The target is a DUF1858 domain-containing protein from Bacillota. Its binding site is a mostly helical surface where hydrophobic side chains lie among charged ones, many of them lysines.

Target sequence: MDFRSITVKECFDNPKAVAIIKEMAPSIMKYPIKLFNKKTCGEIFDLVVSKKILPEETAKKIEAAINEIL

The binder is a nanobody that starts as: EVQLVESGGGLVQPGGSLRLSCAASGRTADVFVEAWFRQAPGQEREFVAGINIDDGEILYADSVRGRFTNSRDNSKNTLYLQMNSLRAEDTAVYYCAAFESRYDRRLGKYRFYLYWGQGTLVTVSS

Backbone model:
Amino acid sequence: MDFRSITVKECFDNPKAVAIIKEMAPSIMKYPIKLFNKKTCGEIFDLVVSKKILPEETAKKIEAAINEIL
Amino acid sequence: EVQLVESGGGLVQPGGSLRLSCAASGRTADVFVEAWFRQAPGQEREFVAGINIDDGEILYADSVRGRFTNSRDNSKNTLYLQMNSLRAEDTAVYYCAAFESRYDRRLGKYRFYLYWGQGTLVTVSS
Repeated sequence: MDFRSITVKECFDNPKAVAIIKEMAPSIMKYPIKLFNKKTCGEIFDLVVSKKILPEETAKKIEAAINEIL
Repeated sequence: EVQLVESGGGLVQPGGSLRLSCAASGRTADVFVEAWFRQAPGQEREFVAGINIDDGEILYADSVRGRFTNSRDNSKNTLYLQMNSLRAEDTAVYYCAAFESRYDRRLGKYRFYLYWGQGTLVTVSS
């Protein structure tokens, strides 16, 4: 039920979650996401924010949206 | 503290082959993913191929699947990209990347690091 606690695999196996990410952060889709399947989404989102791949406010909006559909 | 040095780029004819190497050194114990990216002039850097070092899973971009082979020699800490059936659109600077995950005891959480090599130029031209 919490985006930050599920794995990348669990998130990307959920079509609703993938649709949200494609809509709100398509730039993430060009990275090799499947290689990170065993990391949590919280760990990965912390990485992409720290490296300026995704603005922090956008990451929080995605987290909230995915939490609504988990 | 992870250094990556690419080699093996050069000029090759369409249909030809090249083998790229990426030697990793420094504190590599916590590197868990290594990958190749490439960047053509006027384009964004794009993923080519990668490997999860912990479980050996390999992933390819659709544009190179079946033509490129990603492999790793763990004893030499070296990532390879065998590029076959090269095409003009493969012309780019190829970069090695390493993703590291370390536990930071001061913060009580994992910190992630992304390292890049300097790149090696591949030109596919008649």

On the target, helices contribute L35, F36, I44 and L47 along with the charged R4, K30, K34, E43, D46 and K51, while loops contribute Y31, P32 and K39. The nanobody meets this surface with its three binding loops (CDR1 to CDR3) and part of its framework. Numbering runs sequentially along each chain, without an antibody scheme.

All structures and outcomes here are computed predictions, untested by experiment. Each variant is made from, and compared with, the best design so far, called the template.

## Variant 1

What does Y110->P in the binder's CDR3 do?

The mutation is predicted to be tolerated, with no real change, so the template stays. Y110 only grazes target E43, whereas proline rests against it. The aromatic ring seems to contribute little here.

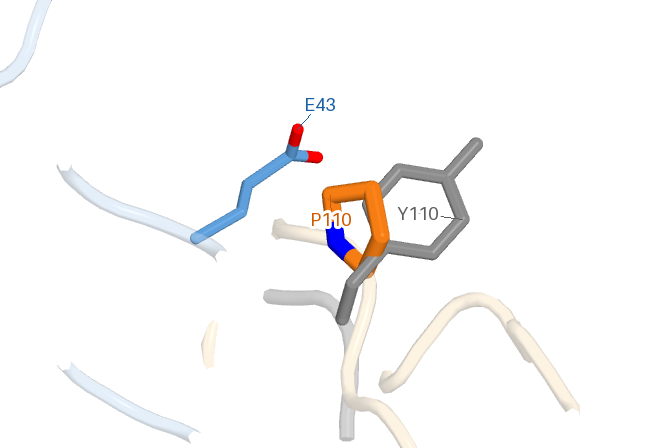
Y110->P beside target E43, with the old side chain gray, the new one orange and target residues blue. Each close-up shows one of several predicted models, with close polar atoms joined by dashes; the text goes by what most predictions agree on, which may be fewer bonds.

## Variant 2

How does the binder fare with F112->V in CDR3?

This is predicted to be strongly advantageous, and V112 enters the template. F112 lies against target E43 and L47, while valine keeps only L47. Elsewhere, binder S101 gains a hydrogen bond to target K39, and binder K109 gains a salt bridge to target D46, though it also nears the positive target R4. The salt bridge from binder D55 to target K38 is lost. The smaller side chain may let CDR3 settle where its polar groups find partners.

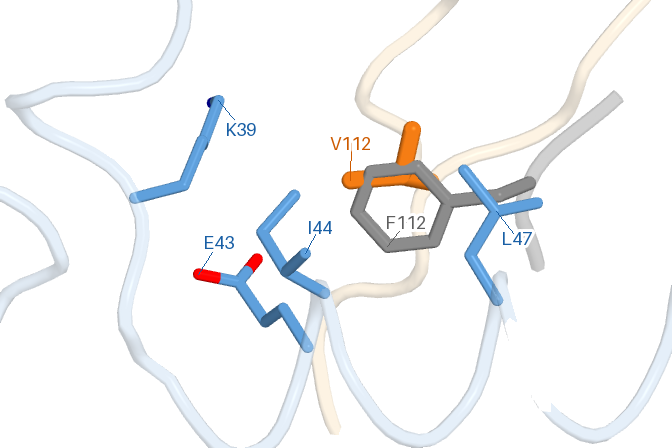
F112->V among target K39, E43, I44 and L47.

## Variant 3

What follows from G50->E in CDR2?

The change is predicted to be severely damaging and is dropped. G50 just brushes target L35, and with glutamate the binder cannot be placed reliably. A charged side chain probably finds neither room nor a partner beside that leucine.

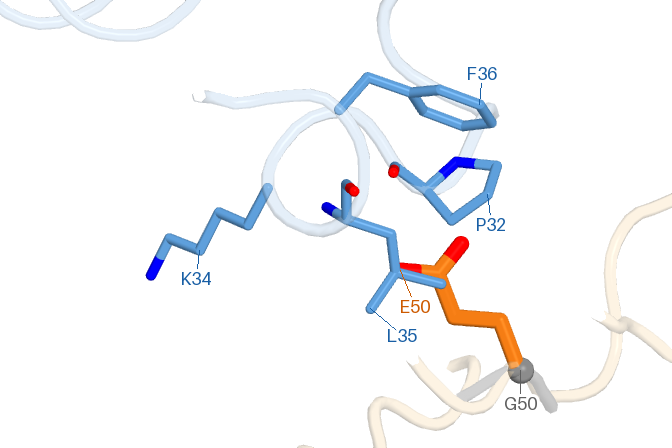
G50->E laid onto the template's pose, near target P32, K34, L35 and F36.

## Variant 4

What is the effect of R111->Y in CDR3?

It is predicted to be highly damaging, so R111 stays. Both side chains make only marginal contact with target E43, and binder L59 loses its contact with target K34. These small differences do not explain so large an effect.

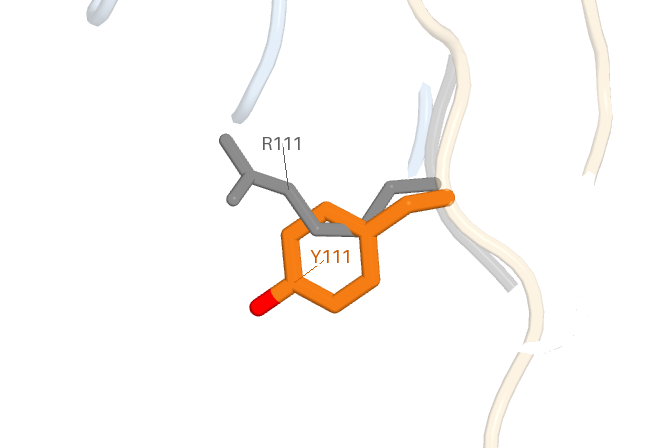
R111->Y, with no target residue close enough to draw.

## Variant 5

What happens when G50->W and N52->I in CDR2 join S101->R in CDR3?

Together they are predicted to be severely damaging, and none is kept. In the template, G50 sits at the edge of target L35, N52 hydrogen-bonds to that residue's backbone, and S101 hydrogen-bonds to target K39. The variant has no dependable binding geometry. Crowding and lost hydrogen bonds are plausible causes, but no single mutation can be blamed.

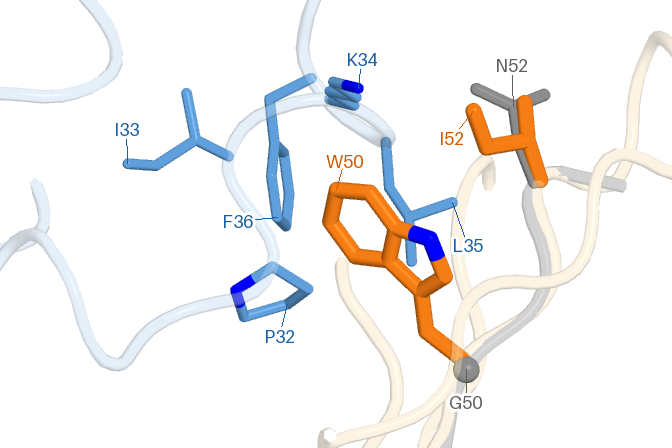
G50->W and N52->I laid onto the template's pose, against target P32 through F36.

## Variant 6

How does E57->K in CDR2 combine with K109->R and Y110->D in CDR3?

The set is predicted to be advantageous, and all three mutations join the template. K57 keeps the contact E57 makes with target L35 and adds target K34, presumably through its long hydrocarbon stem. R109, like the lysine before it, pairs with target D46 while lying near target R4. D110 replaces a glancing contact with a negative charge close to target E43, which is normally unfavorable. The added packing may help, but the three effects cannot be separated.

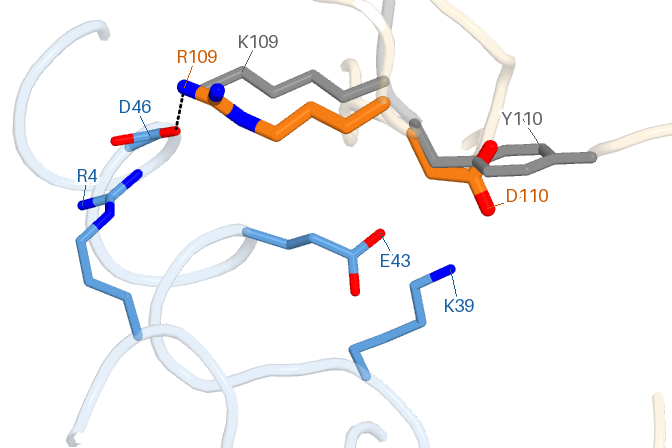
K109->R and Y110->D with target R4, K39, E43 and D46.

## Variant 7

What comes of F99->K, D110->S and L114->R, all in CDR3?

This trio is predicted to be very damaging and is discarded. In the template, F99 lies against target F36 and L47, L114 against target K51, and D110 near target E43. No trustworthy complex emerges for the variant. Serine removes a like-charge pairing, but placing positive charges against hydrophobic residues and a lysine probably costs far more.

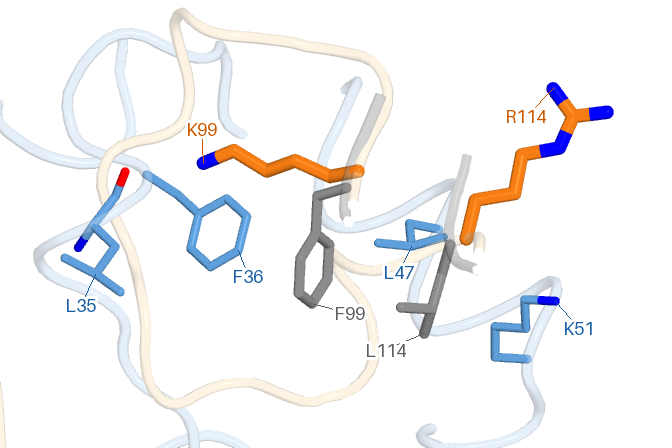
F99->K and L114->R laid onto the template's pose, with target L35, F36, L47 and K51.

## Variant 8

How does K57->W in CDR2 compare with the template?

Tryptophan is predicted to be damaging, and K57 remains. Lysine lies along target K34 and L35, whereas the ring only skims them. A new contact between binder F47 and target L35 does not compensate. A slender, flexible chain seems to follow this surface better than a rigid ring.

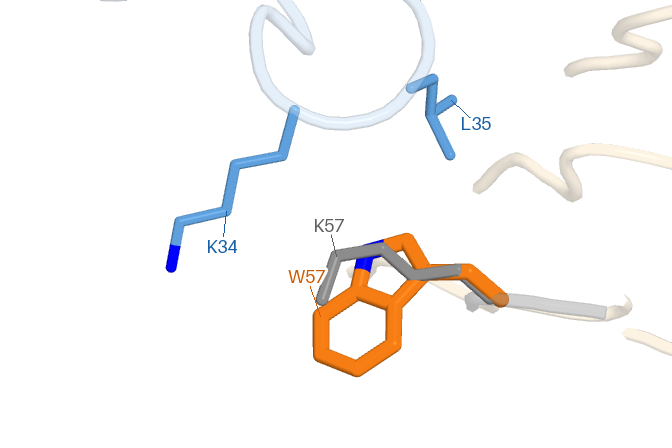
K57->W beside target K34 and L35.

## Variant 9

What if V33->P in CDR1 accompanies F99->Y and L114->G in CDR3?

The combination is predicted to be severely damaging, leaving the template unchanged. The original side chains cover target L35 and F36 (V33), F36 and L47 (F99), and K51 (L114), and the variant's placement is uncertain. Proline may distort CDR1, tyrosine may bury a hydroxyl, and glycine removes a side chain, but their shares are unknown.

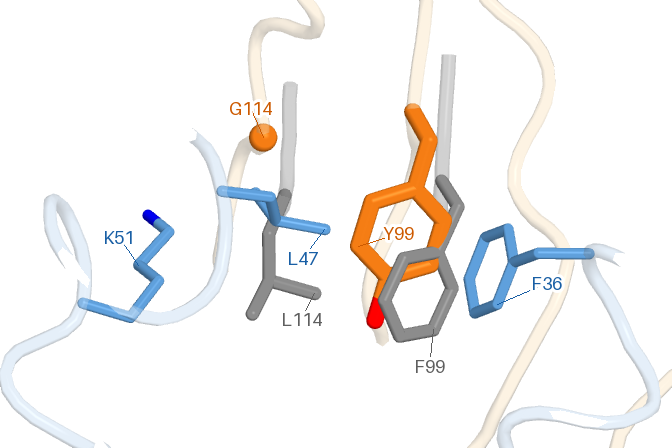
F99->Y and L114->G with target F36, L47 and K51.

## Variant 10

Where does L114->M in CDR3 leave the design?

Methionine is predicted to be tolerated but no better, so L114 stays. It retains leucine's contact with target K51 and reaches target L47, while binder V112 picks up target K39. Extra contacts do not necessarily improve a design.

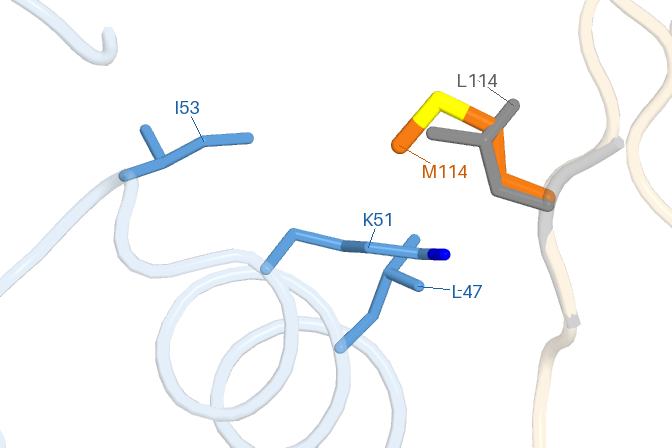
L114->M near target L47, K51 and I53.

## Variant 11

What about L114->F at the same position?

This mutation is predicted to be damaging and is not adopted. Like methionine, phenylalanine touches target L47 as well as K51, so its partners alone do not explain the difference. An aromatic ring may be harder to accommodate than an aliphatic chain.

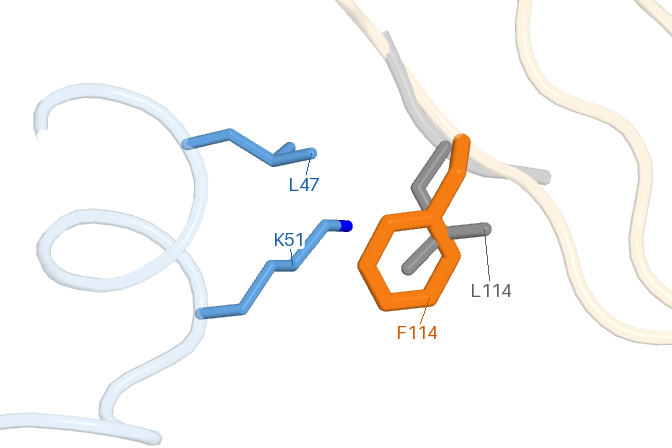
L114->F next to target L47 and K51.

## Variant 12

How does the design respond to F32->V in CDR1?

Valine here is predicted to be damaging, so the template keeps F32. The ring presses against target F36 and K39, whereas valine scarcely reaches F36. Binder K57 also loses target K34, although binder D110 gains a salt bridge to target K39. That ion pair apparently cannot replace the lost packing.

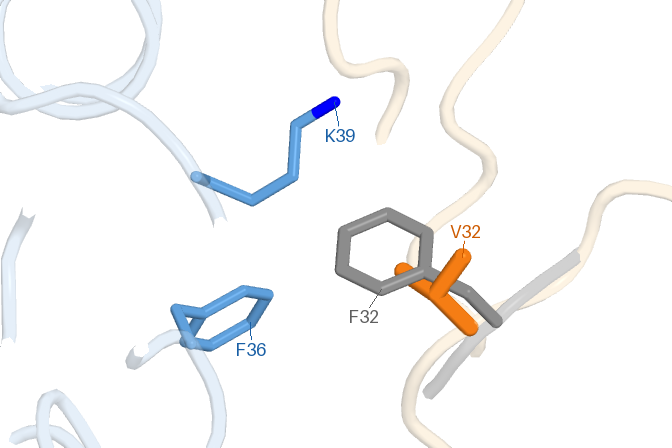
F32->V facing target F36 and K39.

## Variant 13

What results from L59->W in CDR2 with V112->L and L114->F in CDR3?

The three together are predicted to be highly damaging and are set aside. W59 keeps target L35 but trades P32 for K34. L112 extends from target L47 to K39, E43 and I44, and F114 extends from target K51 to L47 and I53. Meanwhile, binder K57 loses both target K34 and L35. The added bulk may shift CDR2 out of position. L114->F is unfavorable alone, but the roles of the other two are unresolved.

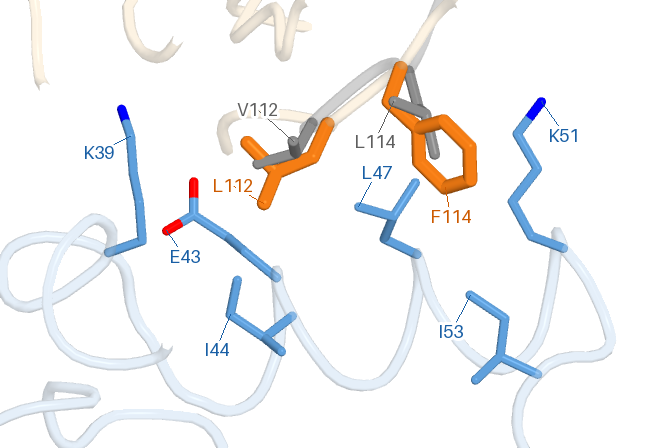
V112->L and L114->F among target K39, E43, I44, L47, K51 and I53.

## Variant 14

What does N52->F in CDR2 bring?

It is predicted to be strongly damaging, and N52 is retained. The hydrogen bond to the backbone of target L35 gives way to nonpolar contact with that residue. Binder V33 loses target F36, and binder K57 loses target K34 and L35. Binder F47 gains target L35 and binder D54 forms a salt bridge with target K38, but these do not make up the loss. Asparagine's small amide probably holds CDR2 in register.

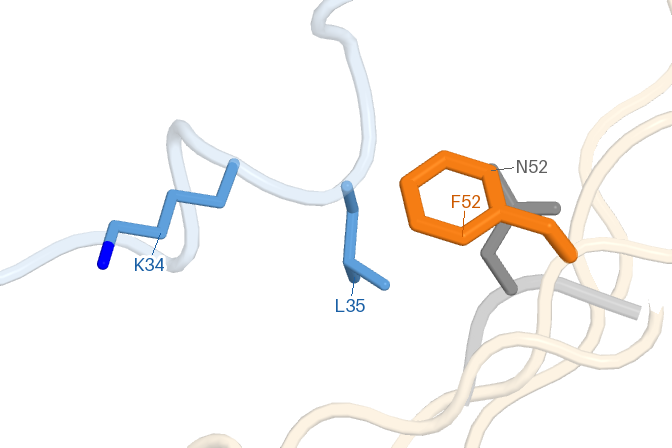
N52->F beside target K34 and L35.

## Variant 15

How does L59->I in CDR2 turn out?

The swap is predicted to be tolerated, with essentially no effect, and the template keeps leucine. Isoleucine still meets target L35 but exchanges P32 for K34, which binder K57 no longer contacts. Either aliphatic shape appears to serve.

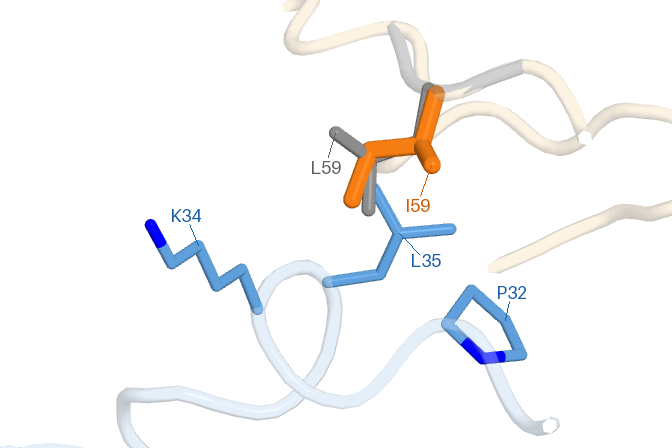
L59->I with target P32, K34 and L35.

## Variant 16

What is the outcome of V33->I in CDR1?

Isoleucine is predicted to be damaging, so V33 stays. Both residues sit against target L35 and F36, and the contacts offer no explanation. The space may be too snug for an extra carbon.

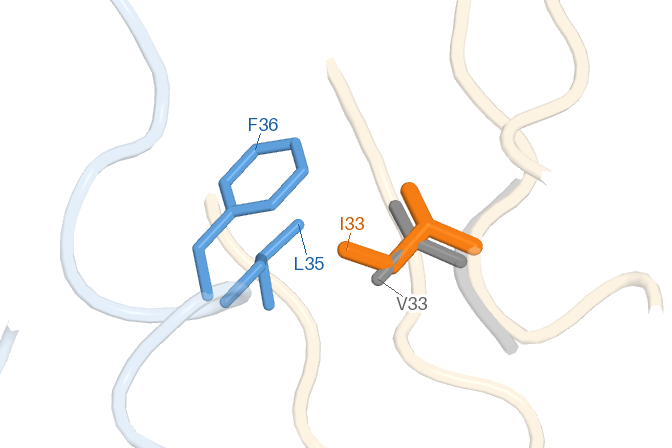
V33->I against target L35 and F36.

## Variant 17

And what does V33->Y do there?

Tyrosine is predicted to be severely damaging and is not carried forward. Valine's fit against target L35 and F36 gives way to a complex that cannot be modelled with confidence. Together with the isoleucine result, this suggests a tight size limit.

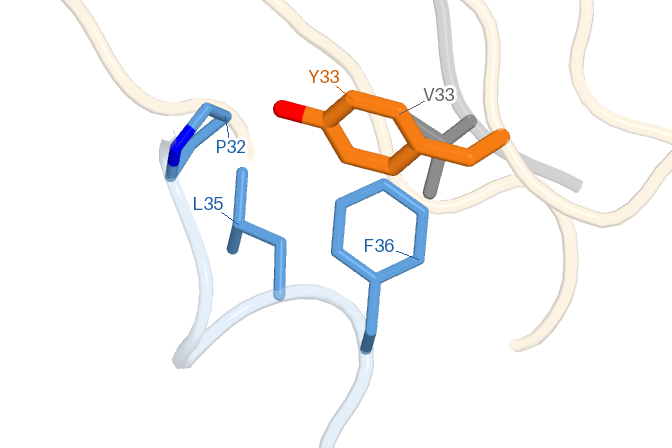
V33->Y near target P32, L35 and F36.

## What the target asks of a binder

The best design is variant 6, which carries E57->K, K109->R, Y110->D and F112->V. It is predicted to be far better than the start, and its interface is modelled with confidence.

Its sequence is: EVQLVESGGGLVQPGGSLRLSCAASGRTADVFVEAWFRQAPGQEREFVAGINIDDGKILYADSVRGRFTNSRDNSKNTLYLQMNSLRAEDTAVYYCAAFESRYDRRLGRDRVYLYWGQGTLVTVSS

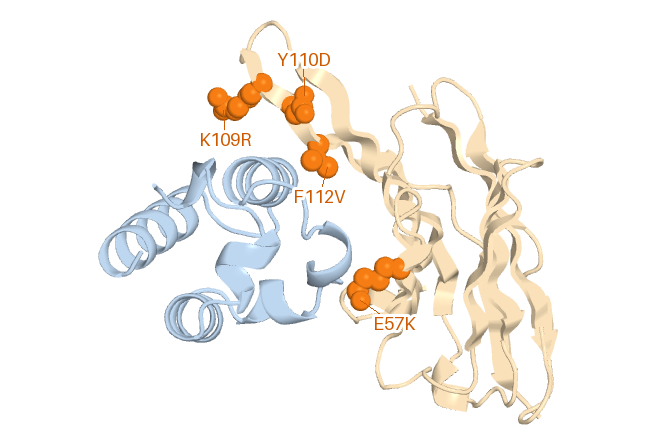
The final complex, with the target pale blue, the binder pale orange and side chains that differ from the start as orange spheres.

The predictions favor closely fitted hydrophobic cover for target L35, F36 and L47. On the binder, that means an aromatic ring at 32 and compact valines at 33 and 112, with F112->V giving the clearest gain. F99 spans target F36 and L47 and probably matters too, though it changes only alongside other mutations. Framework F37 and F47 rest on target Y31 and P32, respectively, and are never varied.

Around this core, the favored design has hydrogen bonds from binder N52 to the backbone of target L35 and from binder S101 to target K39, plus a positive residue at 109 paired with target D46. Of these, only N52 is tested alone. The predictions also prefer a long, flexible chain at binder position 57, leucine or isoleucine at 59, and leucine or methionine at 114. Position 110 appears permissive, while R111 is better kept despite its slight contact.

The predictions argue against large or charged side chains at G50, extra bulk at 33, and aromatic rings at 52, 57, 112 or 114. On this surface, they favor side chains that fit the available space over those that simply touch more of the target.